A methionine on a strand of phosphonoacetate hydrolase lay at the heart of the site this nanobody addressed, flanked by a tyrosine and by loops rich in charged residues. All structures and binding outcomes described here were predicted by computer, not measured.

Target: MNLAALQKRSNHVCELCAATGALQVYEVPPTASNIPDREIYICNKCLAQIEQKEEIDSNHWQCLSTAMWSEVPAVQVVAWRLLNRLRNESWAADNLDLMYLDDATLAWAKATGEHESDHTLSLHKDANGQLLANGDTIILTKSLDVKGSSVNARLGTVVKNIRLDANDTNYVEGKIEGQSIMIKTIYVRKQGV

Starting nanobody: EVQLVESGGGLVQPGGSLRLSCAASGRIPSNLIYGWFRQAPGKGRELVASISTINDKTYYPDSVEGRFTISRDNAKRMVYLQMNSLRAEDTAVYYCAAERISAGDSEYQYWGQGTQVTVSS

A model of the two together, with the target as the first chain:
């Protein structure tokens, strides 16, 4: 679907929150699906929070109570995924109970696994308060002892391709000298983009 | 997550031997420290042995050094505590525990339910 068609379908507003400025095309994952019309037209704020590049703002997403009823399947998928990310809030859980997706749309919505994550309030942040994500590169801000290993966790050690600890926002997992080690986030700094 | 189940506790005479087993199941991280703790009535929990899965380095406090041996069988997902020359003061509930190897301070995260060891005539 081309940009002009998306602009016409959306009436030139964000298809999620109805904002009027800084709109862009977003292709709803997964890209390898055979589902047609995966594109939506959305604002920068919606996109940044969908992609977890900024902290999810529960008040902003109250708009999902309207957007969830869109007849556009790609909008339904995104709304469903976002309501699942917010499902610890009663308003989002209530709206999830009201949603009905046909089998194909529901399978698409589930394909990224966002409904299985229980992310509500705590986020992994580095020593400077920057958000951490899976795959990030970090730098140790302090020399650390590693109990039970001989690896050297010196100040300035670079750790690539980290994984967030799903059970503890204070930890990430990374490899130091080839060994998988848990690292406290207060002792790391995200390497700049 | 990691589940730990102890076995092999029982009644034994002073000077006797006993072997405790700890079966680890669930999604087991590749890099752990396993520990055996004990707790006598009215006392706190005491580490009596530990082993790193990275390098098999062990630790024993002086109270059991030379009498207790921790070992593991990675293929079977088992951790063992061989206790020799047992004394009355070794009477306690023995716990298998594990922690993920981490940079910085850490504490044991996973605990079994314990197995009773009684050393008595």
């Amino acid at each position: 679907m081309n940009l002009a068609a998306l602009q016409k379908r959306s009436n030139h507003v964000c298809e999620l929150c109805a904002a009027t400025g800084a709109l862009q095309v977003y292709e709803v994952p997964p890209t390898a699906s055979n589902i047609p019309d995966r594109e939506i037209y959305i604002c920068n704020k919606c996109l940044a929070q969908i992609e977890q590049k900024e902290e999810i703002d529960s008040n902003h997403w109250q708009c999902l109570s309207t957007a969830m009823w869109s007849e556009v399947p790609a909008v339904q998928v995104v709304a469903w995924r976002l309501l699942n990310r917010l499902r610890n809030e009663s308003w989002a859980a209530d709206n999830l109970d009201l949603m009905y997706l046909d089998d194909a749309t529901l399978a698409w919505a589930k394909a990224t696994g966002e409904h299985e994550s229980d992310h509500t309030l705590s986020l992994h942040k580095d020593a400077n308060g920057q958000l951490l994500a899976n795959g990030d590169t970090i730098i140790l801000t302090k020399s650390l002892d590693v109990k039970g290993s001989s690896v050297n966790a010196r100040l300035g050690t670079v750790v690539k391709n980290i994984r967030l600890d799903a059970n503890d926002t204070n930890y990430v997992e990374g490899k130091i000298e080839g060994q998988s080690i848990m690292i406290k986030t207060i002792y790391v700094r995200k390497q700049g983009v | 997550e990691v589940q730990l189940v102890e076995s092999g506790g029982g009644l034994v005479q002073p000077g006797g031997s006993l072997r405790l087993s700890c079966a680890a199941s669930g999604r087991i991280p590749s890099n752990l420290i396993y520990g055996w703790f004990r707790q006598a009535p009215g006392k706190g929990r005491e580490l009596v042995a530990s082993i790193s899965t990275i390098n098999d380095k062990t630790y024993y406090p002086d109270s059991v050094e030379g009498r207790f041996t921790i070992s593991r069988d990675n293929a079977k997902r088992m951790v063992y505590l061989q206790m020799n020359s047992l004394r009355a003061e070794d009477t306690a509930v023995y716990y298998c525990a594990a922690e993920r190897i981490s940079a910085g301070d850490s504490e044991y995260q996973y605990w079994g339910q314990g197995t009773q060891v009684t050393v008595s005539s």

Numbering is sequential along each chain, rather than by an antibody scheme, and every residue discussed above position 121 belongs to the target.

That methionine was Met182. The nanobody's CDR3 ran alongside it, with Ile101 and Ala103 hydrogen bonding to it backbone to backbone and Glu99 forming a salt bridge with nearby Lys147. CDR1 and CDR2 reached Gly148, Gln179 and Ser180. Each variant was built on the best design so far, the baseline, and compared with it.

## Position 105

D105N left predicted affinity about the same, and the baseline stood. In CDR3, Asp105 had bonded to Tyr171 through its backbone, whereas asparagine only grazed Tyr171 and Lys184. Neither that bond nor the charge seemed to matter much here.

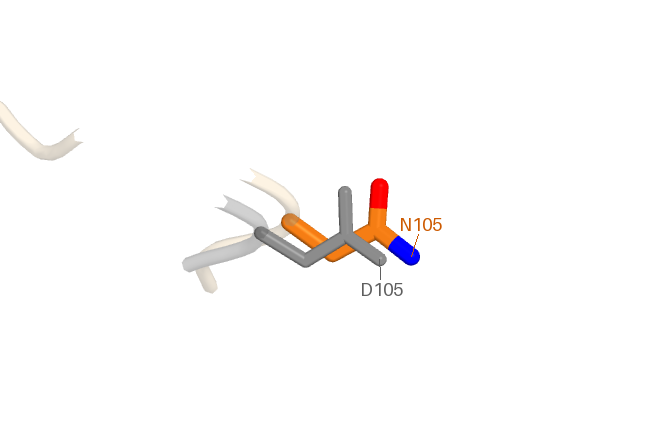
D105N, with the old binder overlaid on the new pose, the old side chain gray and the new orange; target residues, blue in these close-ups, are too distant to appear. In every panel, a dashed line is a polar contact in that particular model; only those that persist from model to model count as bonds in the text.

## Positions 103 and 104

With A103L+G104D, computed binding fell sharply, and no reliable pose emerged. Ala103 had rested against Leu144 while pairing with Met182, and Gly104 had paired with the backbone of Asp145. Larger side chains may have crowded this close approach, though either substitution could have been responsible.

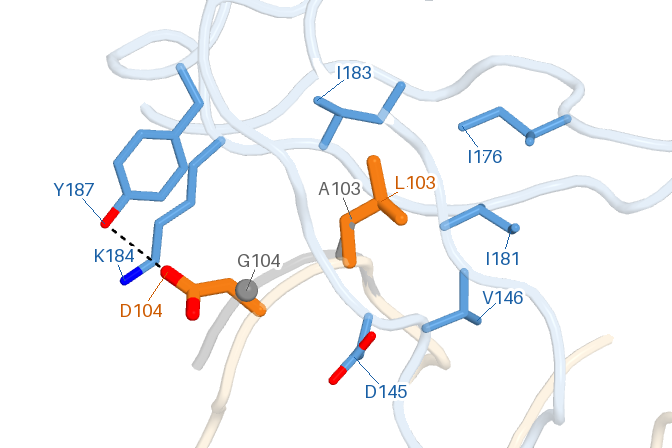
A103L+G104D near the target's Asp145, Val146, Ile183 and Lys184.

## Positions 103 and 107

A103L+E107D also ranked far lower, with no dependable placement. Glu107 had made no lasting target contact and kept its charge, so suspicion fell on the leucine, probably too bulky for the space beside Leu144.

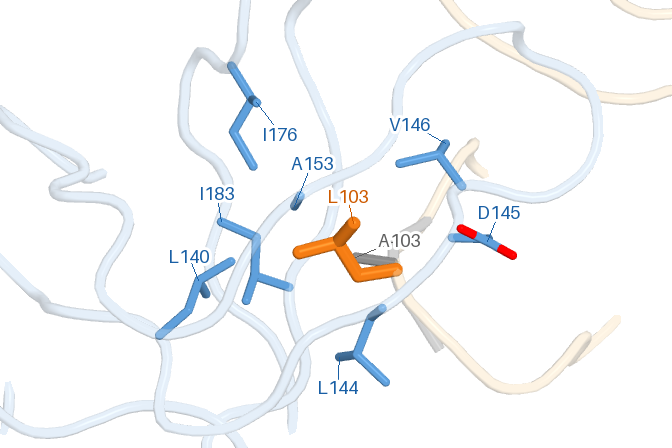
A103L among the target's Leu144, Val146 and Ile183.

## Positions 31 and 105

Predicted affinity was much lower for N31K+D105N, and the pose became uncertain. Since D105N alone had been neutral, the CDR1 substitution was the likelier cause. Asn31 had hydrogen bonded to the backbone of Ser180, a short link that a long, charged lysine may not reproduce.

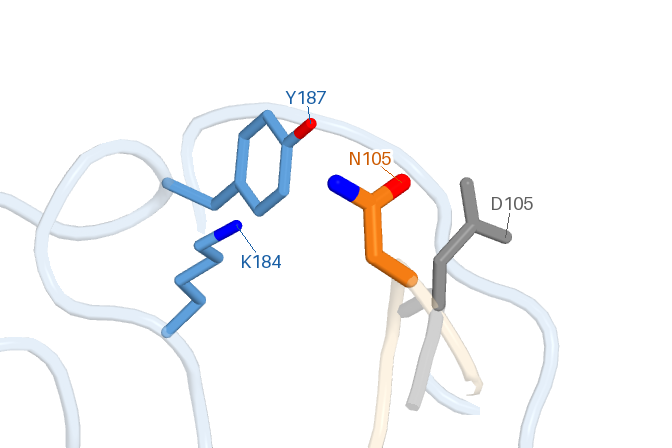
D105N beside the target's Lys184 and Tyr187.

## Position 100

R100Y ranked higher and became the baseline. Arg100 had formed a salt bridge with Asp165 and leaned on Met182. Tyrosine hydrogen bonded to Asp165 instead, and its ring lay against Asp165, Tyr171 and Met182, apparently suiting a patch that offered both a polar partner and a nonpolar surface. Elsewhere, the nanobody's Glu1 and Arg27 gained backbone bonds to Asn167, and Arg27 met Ala166.

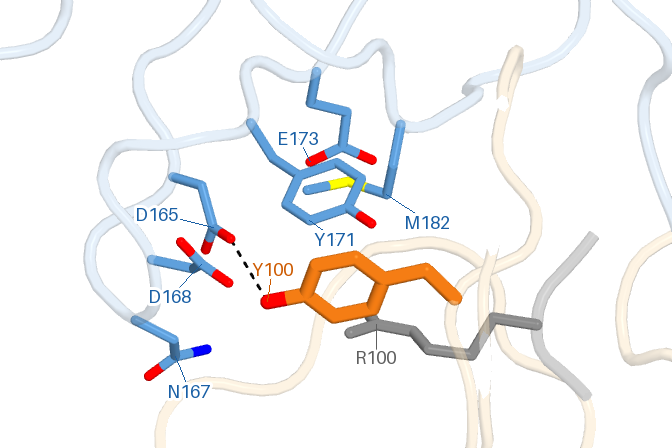
R100Y with the target's Asp165, Tyr171 and Met182.

## An aliphatic side chain at 100

Y100I sent computed binding steeply down, leaving no trustworthy pose. Isoleucine is short, branched and unable to hydrogen bond to Asp165 as tyrosine and arginine can, which suggested that hydrophobicity alone was insufficient.

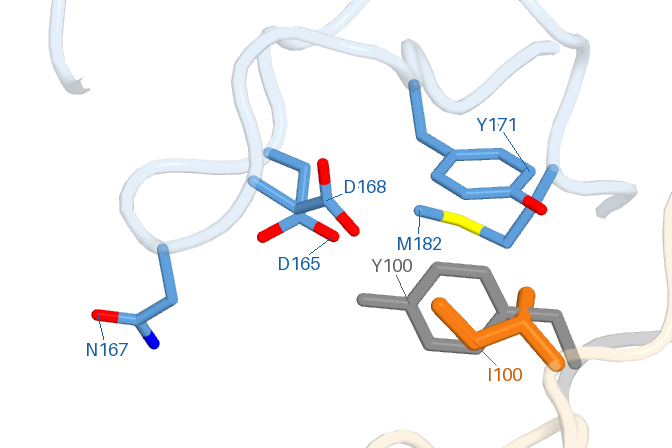
Y100I facing the target's Asp165, Tyr171 and Met182.

## Position 106

S106D ranked far below the baseline. Ser106, in CDR3, had only brushed Lys147 and Tyr171, while aspartate bonded to Tyr171 and formed a salt bridge with Lys184. The nanobody's Asn31 and Ser102 gained contacts too, but Ser30 lost the hydrogen bonds it made to Glu173 in the baseline, and Asp105 lost its bond to Tyr171. This mixed exchange did not readily explain so large a drop.

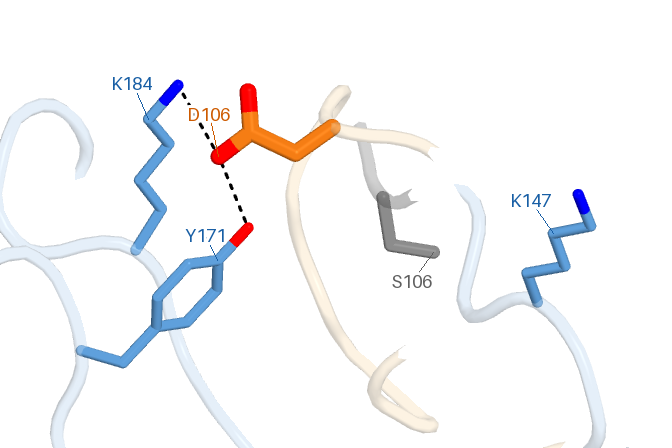
S106D with the target's Lys147, Tyr171 and Lys184.

## Position 102

For S102W, predicted affinity dropped heavily and the nanobody could not be placed with confidence. Ser102 had sat against Met182, between the two CDR3 residues that paired with its backbone. A large, rigid indole may have disturbed that pairing.

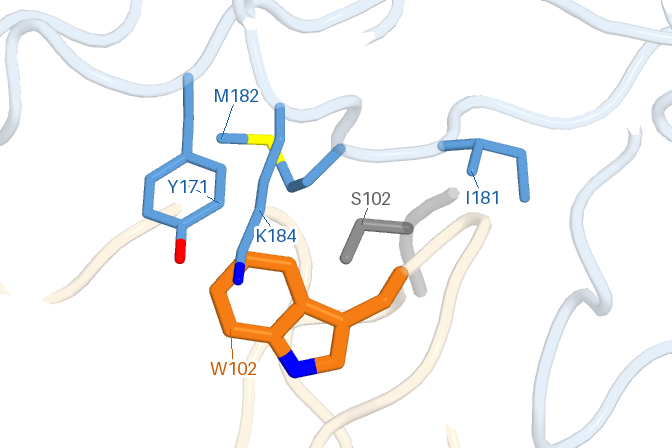
S102W near the target's Tyr171, Met182 and Lys184.

## An amide at 102

S102N likewise ranked much lower, without a settled pose. Asparagine is only modestly larger than serine, so bulk alone was a poor explanation. Its polar amide, held close to the backbone, may have fitted badly against Met182.

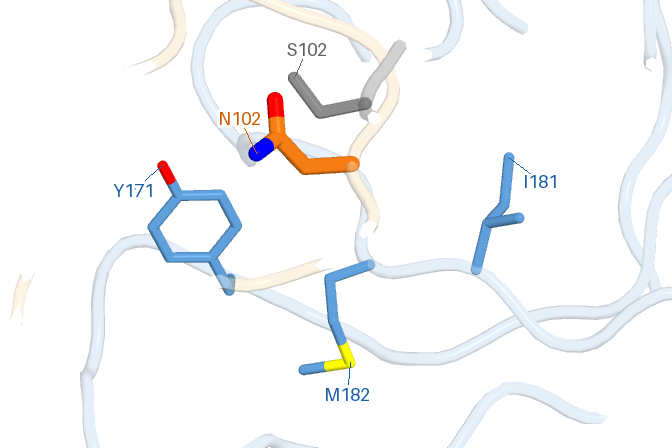
S102N beside the target's Tyr171, Ile181 and Met182.

## Positions 100 and 104

Computed binding went far down with Y100R+G104D, and no convincing complex formed. Arginine gave up the ring contacts but merely restored the starting residue, making this the starting design plus G104D. The lost pose therefore pointed to Asp104, which may have been crowded or repelled near Asp145.

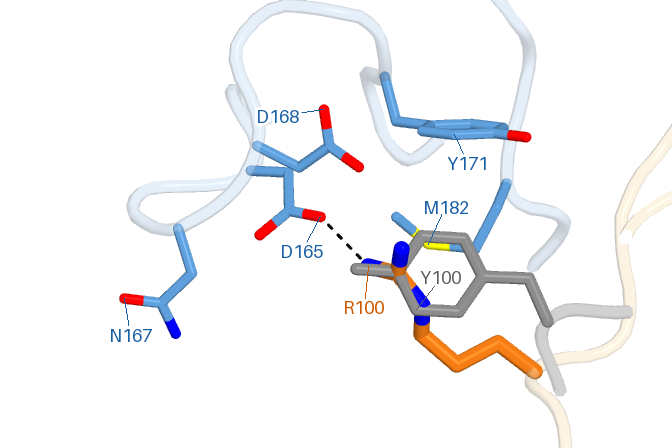
Y100R near the target's Asp165, Tyr171 and Met182.

## Positions 30 and 100

S30D+Y100R ranked lower. In CDR1, Ser30 had bonded to Glu173, but aspartate held no stable contact, plausibly because both are acidic. Arg100 stayed against Met182 and paired with Glu173 instead of Asp165, while the contacts of Glu1 and Arg27 disappeared. Removing the tyrosine could itself have accounted for the decline.

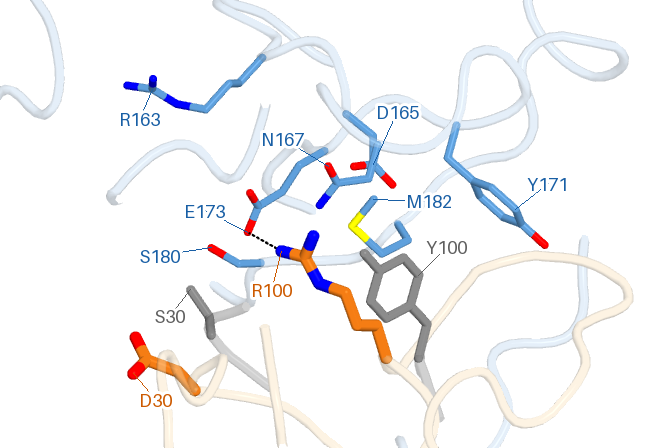
S30D+Y100R with the target's Asp165, Glu173 and Met182.

## Position 104

G104T lowered predicted affinity greatly and left the pose unresolved. Glycine had lain backbone to backbone with Asp145. With even an uncharged replacement faring this badly, the loop probably needed glycine's small size or conformational freedom.

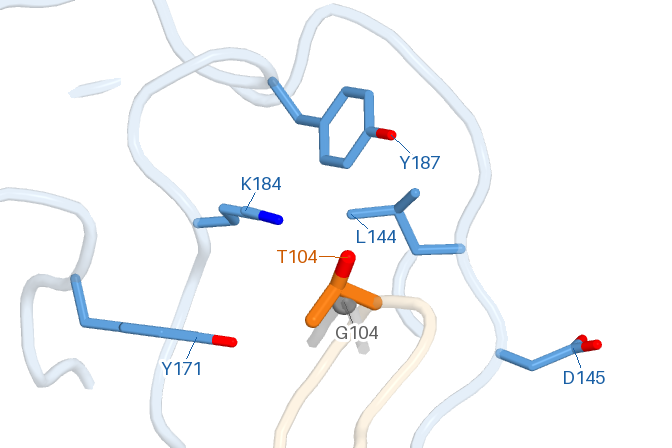
G104T near the target's Leu144, Asp145 and Lys184.

## Positions 30 and 54

With S30R+I54Y, computed binding went down. Arg30 formed a salt bridge with Glu173 but came close to the similarly charged Arg163. In CDR2, Tyr54 lay against Gln179 as isoleucine had. Asn31 traded its Ser180 bond for contacts with Glu173 and Met182, Ser102 gained a backbone bond to Lys147, and Asp105 let go of Tyr171. Repulsion may have contributed, but the two substitutions were not separated.

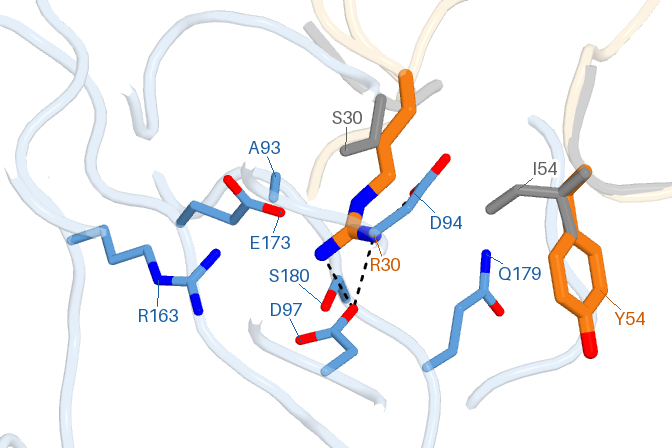
S30R+I54Y, with the old binder overlaid on the new pose, near the target's Arg163, Glu173 and Gln179.

## Proline and serine at 103 and 104

A103P+G104S ranked far lower and gave no credible pose. In the baseline, Ala103 nestled against Leu144 and Ile183 and made backbone bonds with Met182 and Lys184. Proline lacks the amide hydrogen such pairing uses, and serine added a side chain at 104, so either could have disrupted the loop.

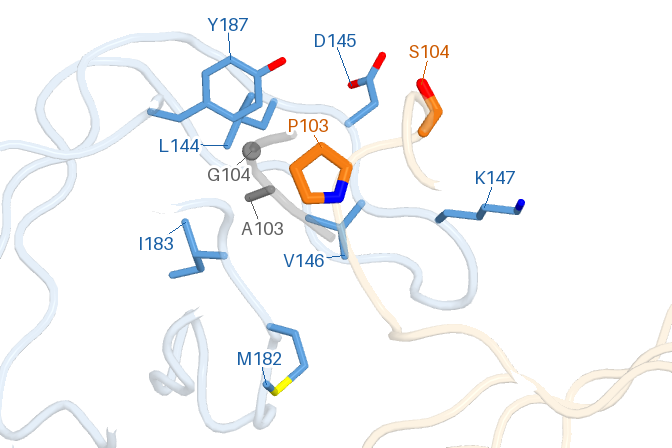
A103P+G104S beside the target's Leu144, Asp145, Met182 and Ile183.

## Positions 100 and 110

Predicted affinity was far lower with Y100F+Y110D, whose placement was unreliable. Phenylalanine kept the ring but lacked the hydroxyl that bonded to Asp165. Tyr110, late in CDR3, had only skimmed Asn167, though it might have supported the loop. The hydroxyl's loss thus remained a plausible but unproven cause.

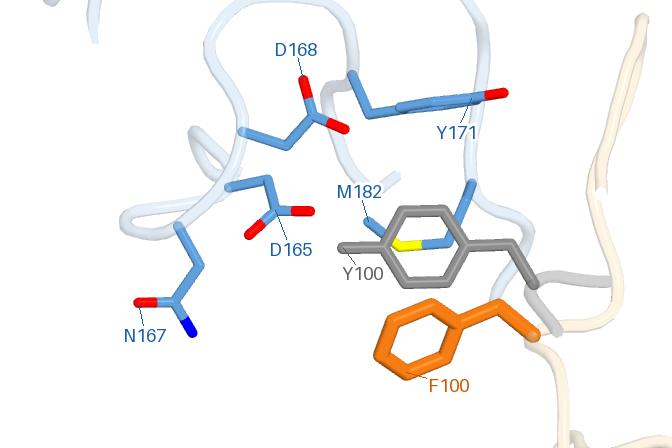
Y100F with the target's Asp165, Tyr171 and Met182.

## Position 30

S30M ranked level with the baseline and was not kept. Methionine retained the backbone bond to Glu173 and replaced serine's side-chain bond with a contact on Ser180. The backbone bonds from Glu1 to Asn167 and from Asp105 to Tyr171 vanished at no evident net cost.

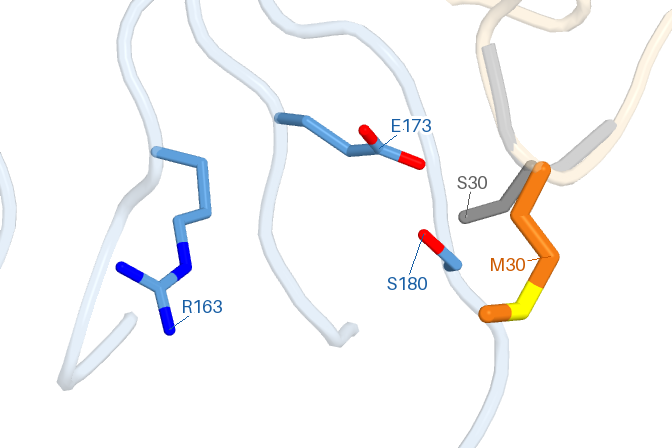
S30M near the target's Arg163, Glu173 and Ser180.

## Positions 102 and 106

S102Q+S106P raised computed binding and was carried forward. Gln102 kept serine's contact with Met182 and also lay against Tyr171 and hydrogen bonded to it. Longer than asparagine and more flexible than tryptophan, it may have carried its amide past the methionine to a partner. Pro106 settled against Lys147 and perhaps stiffened the loop.

Asp105 now formed a salt bridge with Lys184 and a hydrogen bond with Tyr187. The backbone bonds from Ser30 to Glu173, Gly104 to Asp145 and Asp105 to Tyr171 were lost. Neither substitution was tested alone, so the credit belonged to the pair.

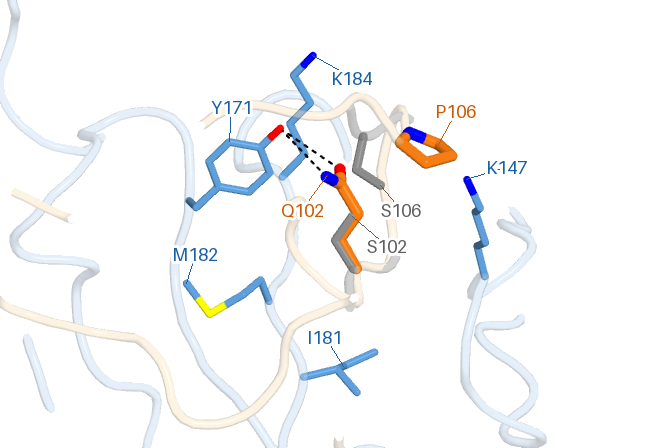
S102Q+S106P with the target's Lys147, Tyr171, Met182 and Lys184.

## The resulting design

The best design was R100Y+S102Q+S106P. It ranked far higher than the start, with moderate confidence in its predicted interface.

Final nanobody: EVQLVESGGGLVQPGGSLRLSCAASGRIPSNLIYGWFRQAPGKGRELVASISTINDKTYYPDSVEGRFTISRDNAKRMVYLQMNSLRAEDTAVYYCAAEYIQAGDPEYQYWGQGTQVTVSS

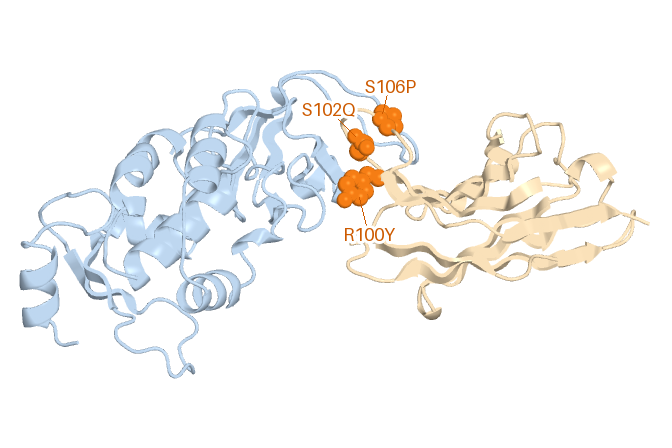
The whole final complex, target pale blue and nanobody pale orange, with the side chains that differ from the start as orange spheres.

## What the target wants

The predictions favored a CDR3 paired with the target's strand at Met182 and Lys184 through the backbones of Ile101 and Ala103. They preferred a small residue at 103 and glycine at 104, even though glycine's own hydrogen bond proved dispensable. Position 100 did best with tyrosine, combining a ring against Tyr171 and Met182 with a donor for Asp165. Glutamine at 102 and proline at 106 were favored together.

Around this core, the best design kept Glu99 against Lys147, Asp105 against Lys184, Asn31 on Ser180, and Ile33 and Ser52 against Gly148. Position 30 accepted uncharged serine or methionine, while both variants with a charge there ranked lower.

The predictions argued against added bulk at 103 or 104, isoleucine at 100, tryptophan or asparagine at 102, aspartate at 106 and probably lysine at 31. A new salt bridge was no guarantee of higher predicted affinity.